# Side-chain changes in a nanobody against a TfoX domain protein

The target was a TfoX N-terminal domain-containing protein from Rhodobacterales.

Target sequence: MAYDDGMAAQLRDDLGDLEGLREVKMFGGLCFMWRGNMLCGAHGQNGGGGLMRVGKDWHARALSLPGVRPMAMTGRSMTGFVDLDETAMGDDTVRAAALAMAKEFVGALPAK

Starting nanobody, numbered sequentially: EVQLVESGGGLVQPGGSLTLSCAASGFTEGIIQRAWYRQAPGKKRELVAGIDDGGLTEYADSVKGRFTISRDNAKNSVYLQMNSLRAEDTAVYYCAAFALRFLNGVAEIYWGQGTLVTVSS

Computed backbone of the complex, before any changes:
Amino acid sequence: MAYDDGMAAQLRDDLGDLEGLREVKMFGGLCFMWRGNMLCGAHGQNGGGGLMRVGKDWHARALSLPGVRPMAMTGRSMTGFVDLDETAMGDDTVRAAALAMAKEFVGALPAK
Amino acid sequence: EVQLVESGGGLVQPGGSLTLSCAASGFTEGIIQRAWYRQAPGKKRELVAGIDDGGLTEYADSVKGRFTISRDNAKNSVYLQMNSLRAEDTAVYYCAAFALRFLNGVAEIYWGQGTLVTVSS
């Protein structure tokens, strides 16, 4: 697996009290699904990171945080997704803020 | 929407072989990984094998050397060749597709209905 086990463990600890949370392991990443919707994950692409689904309304504010960057795939930016680098994932304040944005957005989605 | 249909499950003796197939249909753009999972009774669903959009394959340690994932892009299908089957391989096998779609900001996991593999003498 190319993703950082420490990032995955950190996310697991942060989200341990969230009901309806399931982990889905994939090669290259660990996805946290909340009531059937992707919330966040740890991945190994482009030097590794923590993917957060913050949604369209939070997108610009999330990107203003230090170490938070757009999530891009094949040169295409994904609106509503941000990627926390190693520094941001290690910063409890930045990580908590991004997770709060993601919980607000994903928590408002219909359960699947 | 992506639909996944598995086939190829069945009863087989220890040491035997099976090939599972998973055909994808619908809007398949944005799929970044196809994978096989399995779930034995009373256990969590576990990752078995995966293949990414570039053809890179990876396997769970428990199946390395015995199972091979492959794909046929013309048929939108992935396959799991299972050799040297053991009783502990008994499970419902699910195929999955992971999709990221840049236009709508959608991240989805699509699941098949599952196909039962029973390894028993």

All structures and effects on binding were computed, and none was tested by experiment.

## 1. Position 108

The first candidate changed the binder's glutamate 108 to tyrosine, in CDR3. Glu108 had formed a salt bridge with target Lys112. The modelled interaction became weaker. No reliable pose emerged, but removing the charge opposite the lysine was a plausible cause.

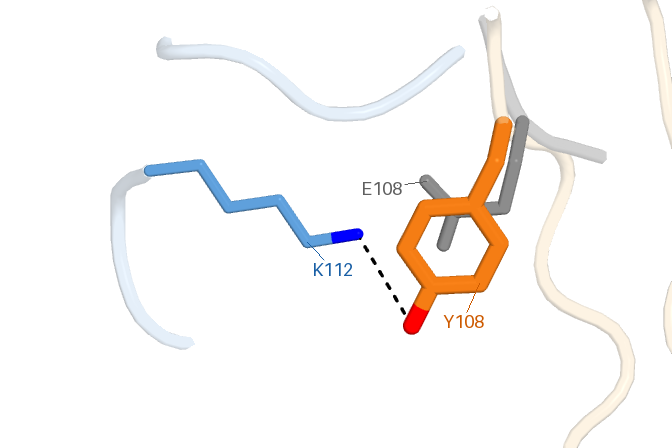
Glutamate 108 to tyrosine beside target Lys112, with the old side chain gray, the new one orange and target residues blue. Throughout, dashed lines are the polar contacts of just the one model drawn; only those that persist from model to model count as bonds in the text.

## 2. Positions 33 and 98

Glutamine 33 to proline in CDR1 accompanied phenylalanine 98 to leucine in CDR3. Gln33 had touched target Met26 and Phe27, hydrogen-bonding to the latter's backbone, while Phe98 lay against target Val24 and Met26. Predicted binding weakened. The binder's placement was uncertain; proline cannot supply glutamine's hydrogen bond, but either change could have been responsible.

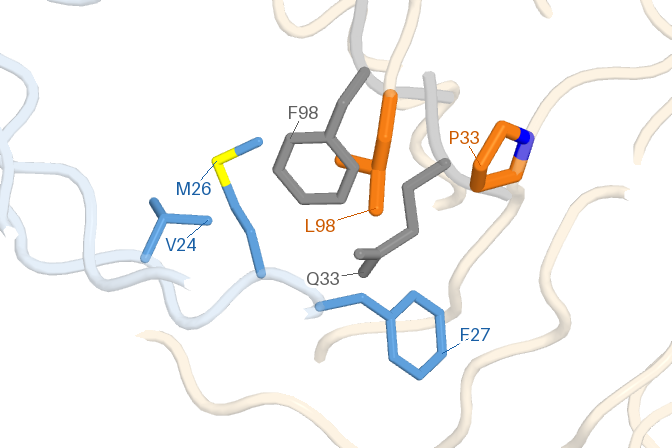
Glutamine 33 to proline and phenylalanine 98 to leucine, with target Val24, Met26 and Phe27.

## 3. Positions 53 and 106

This candidate combined aspartate 53 to glycine in CDR2 with valine 106 to tyrosine in CDR3. Asp53 had no stable partner, and Val106 grazed target Arg53, Met78 and Phe81. The modelled interaction was essentially unchanged. Both new residues stayed peripheral, perhaps explaining this, although binder Phe98 traded target Val24 for Met38.

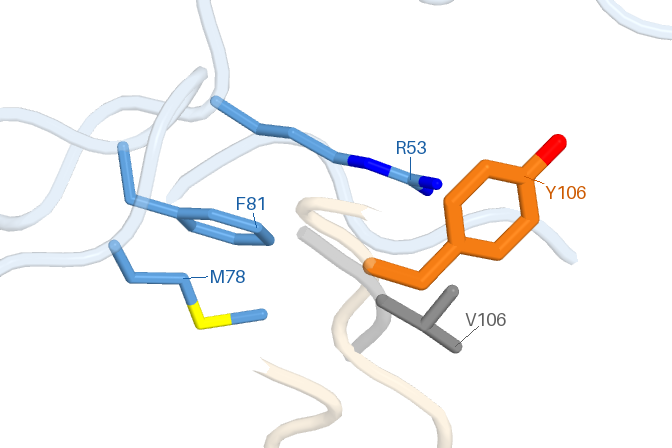
Valine 106 to tyrosine, with target Arg53, Met78 and Phe81.

## 4. Position 105

Glycine 105 to aspartate altered a CDR3 residue that had brushed target Arg53, Thr79 and Phe81. The modelled interaction grew stronger, and this candidate became the parent. Asp105 rested against target Lys56, and binder Phe102 gained contact with target Ser77. A carboxylate probably suited these basic surroundings, though no salt bridge appeared.

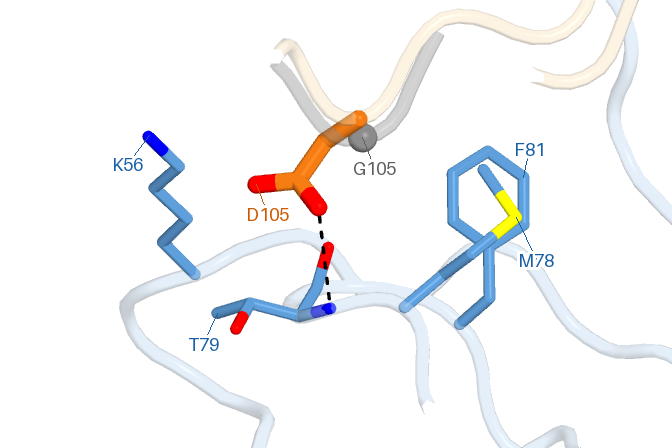
Glycine 105 to aspartate, with target Lys56, Met78, Thr79 and Phe81.

## 5. Positions 58 and 106

Glutamate 58 to tyrosine in CDR2 was paired with valine 106 to methionine. Glu58 had touched target Phe27 and hydrogen-bonded to the backbone of target Met1; Val106 had no lasting contact. The pair weakened the modelled interaction. Tyr58 kept only Phe27, Met106 skimmed target Arg53 and Phe81, and binder Leu47 reached target Lys25. The lost hydrogen bond may have outweighed these additions.

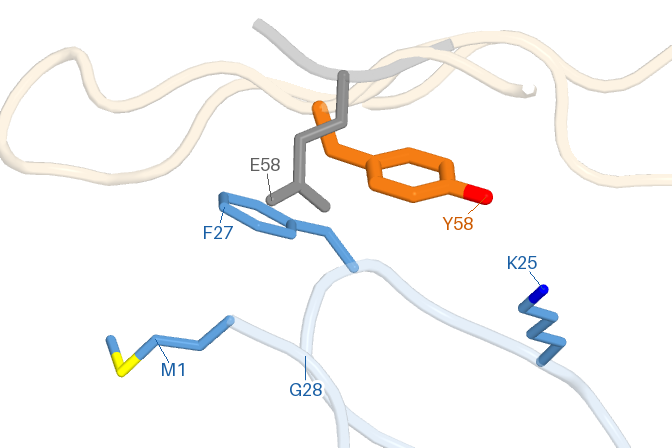
Glutamate 58 to tyrosine, with target Met1, Lys25, Phe27 and Gly28.

## 6. Positions 98 and 102

Two CDR3 rings were replaced, changing phenylalanine 98 to methionine and phenylalanine 102 to methionine. The first had covered target Val24 and Met26, the second target Arg76, Ser77 and Met78. Computed binding was weaker than the parent's. Met98 exchanged Val24 for target Met38, Met102 kept the same partners, and binder Leu100 lost target Met73. Flexible chains may have fitted less snugly than rings at either site.

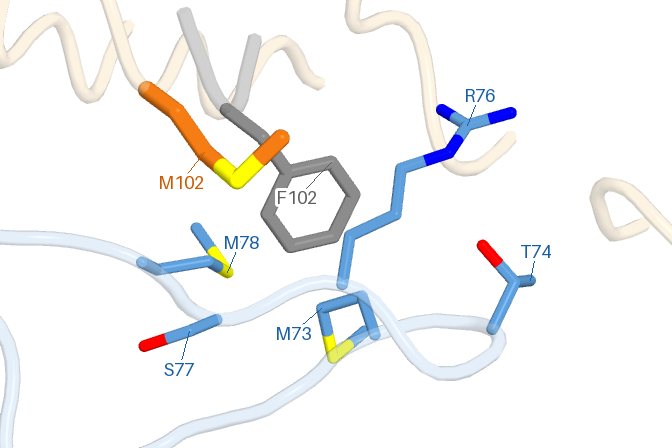
Phenylalanine 102 to methionine, with target Met73, Arg76, Ser77 and Met78.

## 7. Positions 98 and 105

Phenylalanine 98 to leucine came with aspartate 105 to glutamate. Phe98 had contacted target Val24 and Met26, and Asp105 target Lys56. The modelled interaction held roughly level, and the parent was retained. Leu98 kept only Met26, while Glu105 met target Thr79. The binder shifted, and new contacts, including a salt bridge from its Asp53 to target Arg76, possibly offset losses elsewhere.

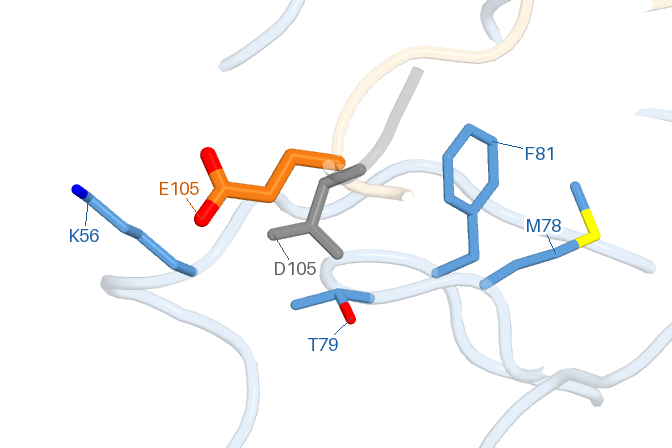
Aspartate 105 to glutamate, with target Lys56, Met78, Thr79 and Phe81.

## 8. Positions 105 and 109

The next changes were aspartate 105 to serine and isoleucine 109 to leucine, both in CDR3. Asp105 had adjoined target Lys56, and Ile109 sat on target Val24 and Met33. A much weaker modelled interaction followed. Without a dependable pose, the lost charge and the altered branching both remained possible causes.

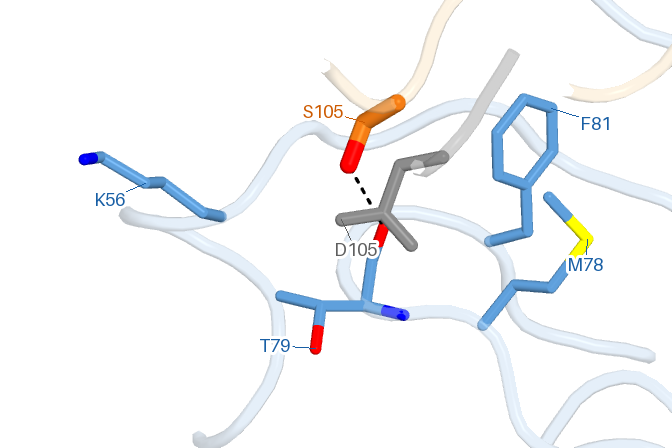
Aspartate 105 to serine, with target Lys56, Met78, Thr79 and Phe81.

## 9. Position 104

Asparagine 104 to tryptophan enlarged a CDR3 residue that had no persistent contact with the target. Predicted binding became weaker. Trp104 found no partner either, so the contacts did not explain the result.

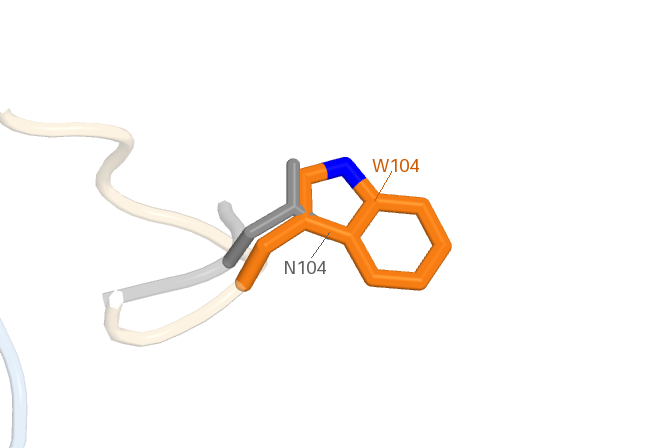
Asparagine 104 to tryptophan, with no target residue near enough to draw.

## 10. Position 105

Aspartate 105 to phenylalanine replaced the acid beside target Lys56 with a ring. The modelled interaction weakened sharply, and the binder could not be placed reliably. Together with the glycine and glutamate variants, this suggested that the site preferred negative charge and tolerated nonpolar bulk poorly.

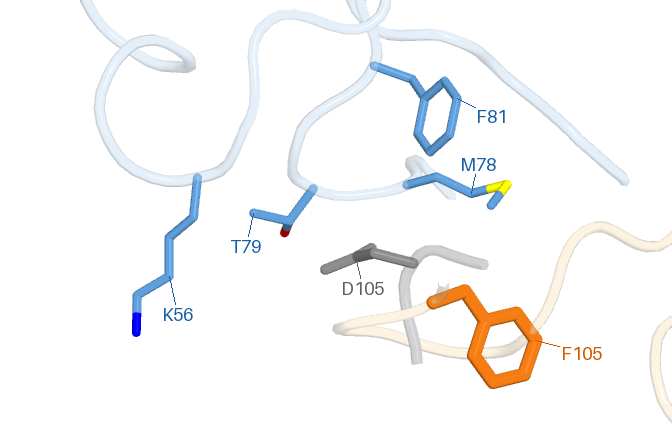
Aspartate 105 to phenylalanine, with target Lys56, Met78, Thr79 and Phe81.

## 11. Position 102

This candidate changed phenylalanine 102 to asparagine, where the ring had lain along target Arg76, Ser77 and Met78. The result was weaker predicted binding. Asn102 held none of these contacts, and binder Leu100 lost target Met73. A small polar amide probably could not cover the same surface.

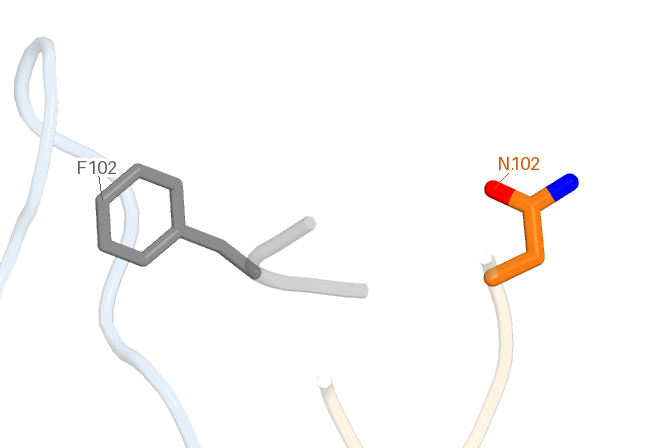
Phenylalanine 102 to asparagine, with the parent superimposed on the new pose and no target residue near enough to draw.

## 12. Positions 98 and 102

Phenylalanine 98 to arginine and phenylalanine 102 to serine replaced the rings facing target Val24 and Met26, and target Arg76 through Met78, respectively. The modelled interaction was far weaker. No trustworthy pose resulted; a charge on a nonpolar patch and the loss of aromatic surface could each have contributed.

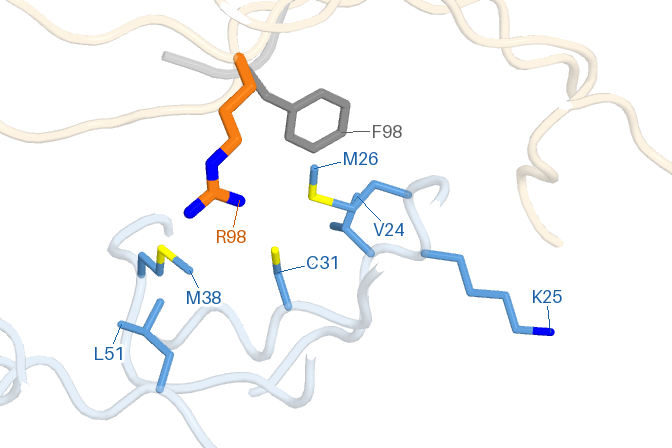
Phenylalanine 98 to arginine, superimposed on the parent's pose, with target Val24, Met26 and Met38.

## 13. Position 109

Isoleucine 109 to proline altered the residue resting on target Val24 and Met33. Predicted binding fell steeply. The pose was unresolved, but proline may have both reduced hydrophobic contact and distorted the CDR3 backbone.

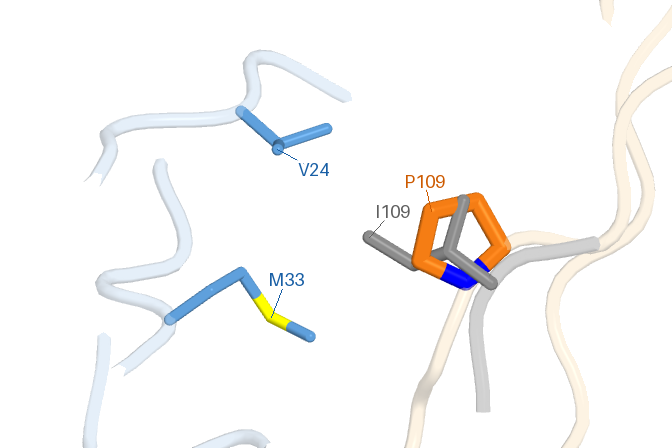
Isoleucine 109 to proline, with target Val24 and Met33.

## 14. Position 108

Glutamate 108 to aspartate shortened the side chain paired with target Lys112. It made little difference to the modelled interaction and was not kept. Asp108 preserved the salt bridge with less packing, and binder Phe102 gained target Met73. Given the earlier tyrosine result, charge seemed more important than length.

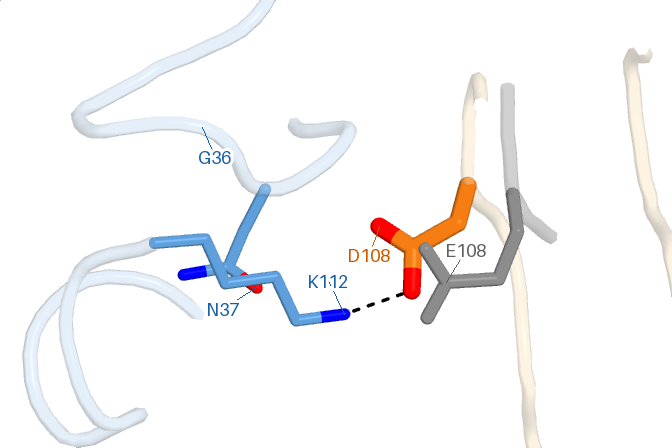
Glutamate 108 to aspartate, with target Gly36, Asn37 and Lys112.

## 15. Position 106

Valine 106 to aspartate introduced an acid where the parent had no stable contact. The modelled interaction strengthened, making this candidate, with Asp105 and Asp106, the parent. Asp106 formed salt bridges with target Arg53 and Lys112. Charge pairing, unavailable to valine, tyrosine or methionine, was the likely reason.

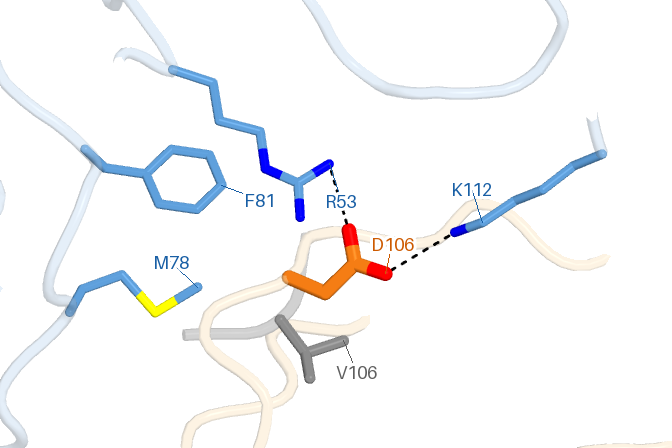
Valine 106 to aspartate, with target Arg53, Met78, Phe81 and Lys112.

## 16. Positions 33 and 102

Glutamine 33 to proline was combined with phenylalanine 102 to glycine. Gln33 had touched target Met26 and hydrogen-bonded to the Phe27 backbone, while Phe102 met target Arg76 and Met78. Together they greatly weakened predicted binding. The pose was uncertain, perhaps because two separate anchors had been removed at once.

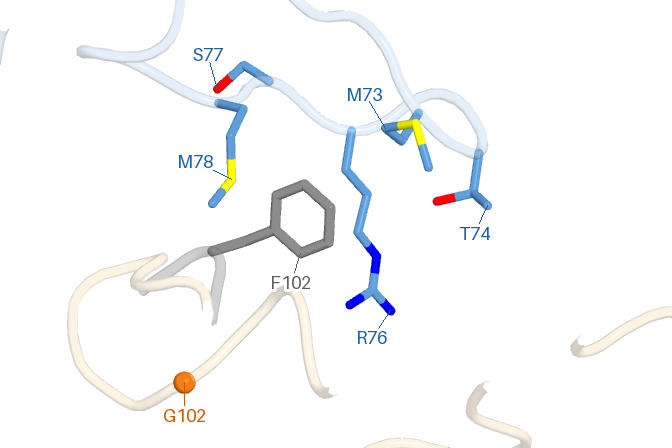
Phenylalanine 102 to glycine, superimposed on the parent's pose, with target Met73, Arg76, Ser77 and Met78.

## 17. Positions 53 and 104

Aspartate 53 to serine and asparagine 104 to tryptophan altered two binder residues without consistent target contacts. The modelled interaction became stronger, and both changes were kept. Neither new residue engaged the target, though binder Leu47 gained target Lys25. The contacts offered no clear explanation, and Trp104 alone had been unfavorable in an earlier parent.

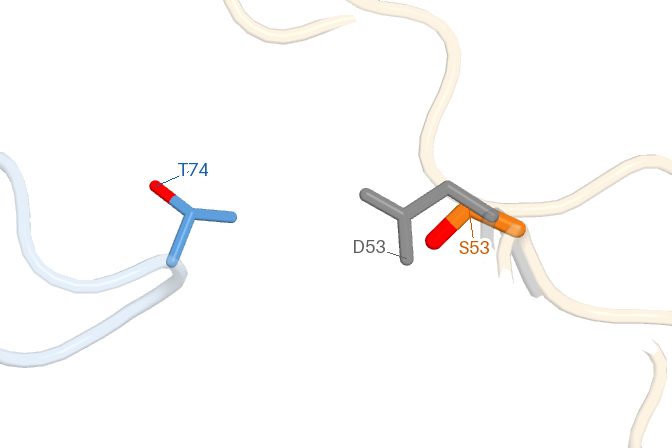
Aspartate 53 to serine, with target Thr74.

## The resulting design and the target's preferences

The best design carried Ser53, Trp104, Asp105 and Asp106. Its modelled interaction was far stronger than the starting nanobody's, and its interface was predicted with moderate confidence.

Final sequence: EVQLVESGGGLVQPGGSLTLSCAASGFTEGIIQRAWYRQAPGKKRELVAGIDSGGLTEYADSVKGRFTISRDNAKNSVYLQMNSLRAEDTAVYYCAAFALRFLWDDAEIYWGQGTLVTVSS

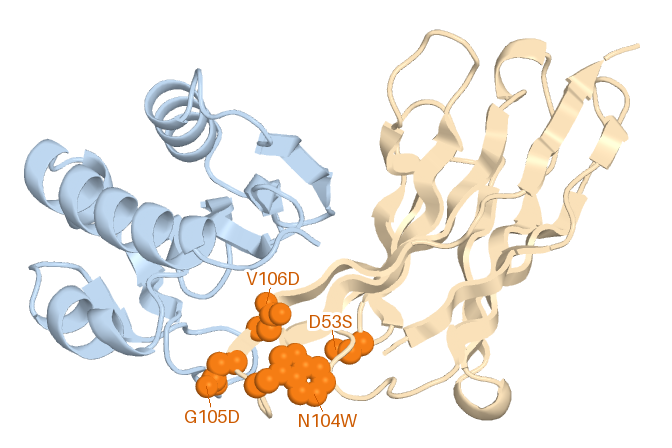
The final complex, with the target pale blue, the binder pale orange and the changed side chains as orange spheres.

The predictions favored acidic binder residues at 105, 106 and 108. Asp106 bridged target Arg53 and Lys112, and either acid at 108 paired with Lys112. Asp105 ended up hydrogen-bonding to the backbone of target Thr79 and, through its own backbone, to Arg53.

They also favored hydrophobic binder side chains: Phe98 and Ile109 over target Val24, Met26 and Met33, and Phe102 against target Arg76 and Met78. Binder Gln33 and framework Tyr37 hydrogen-bonded to the target backbone at Phe27 and Lys25, while binder Leu47, Glu58, Leu100, Ala107 and Trp111 added packing, although none of these seven, nor Phe98, was varied alone.

The models disfavored aromatic rings at 105 or 108, a small polar residue at 102 and proline at 109. Proline at 33, tyrosine at 58 and arginine at 98 also looked unfavorable, but only on the evidence of paired changes.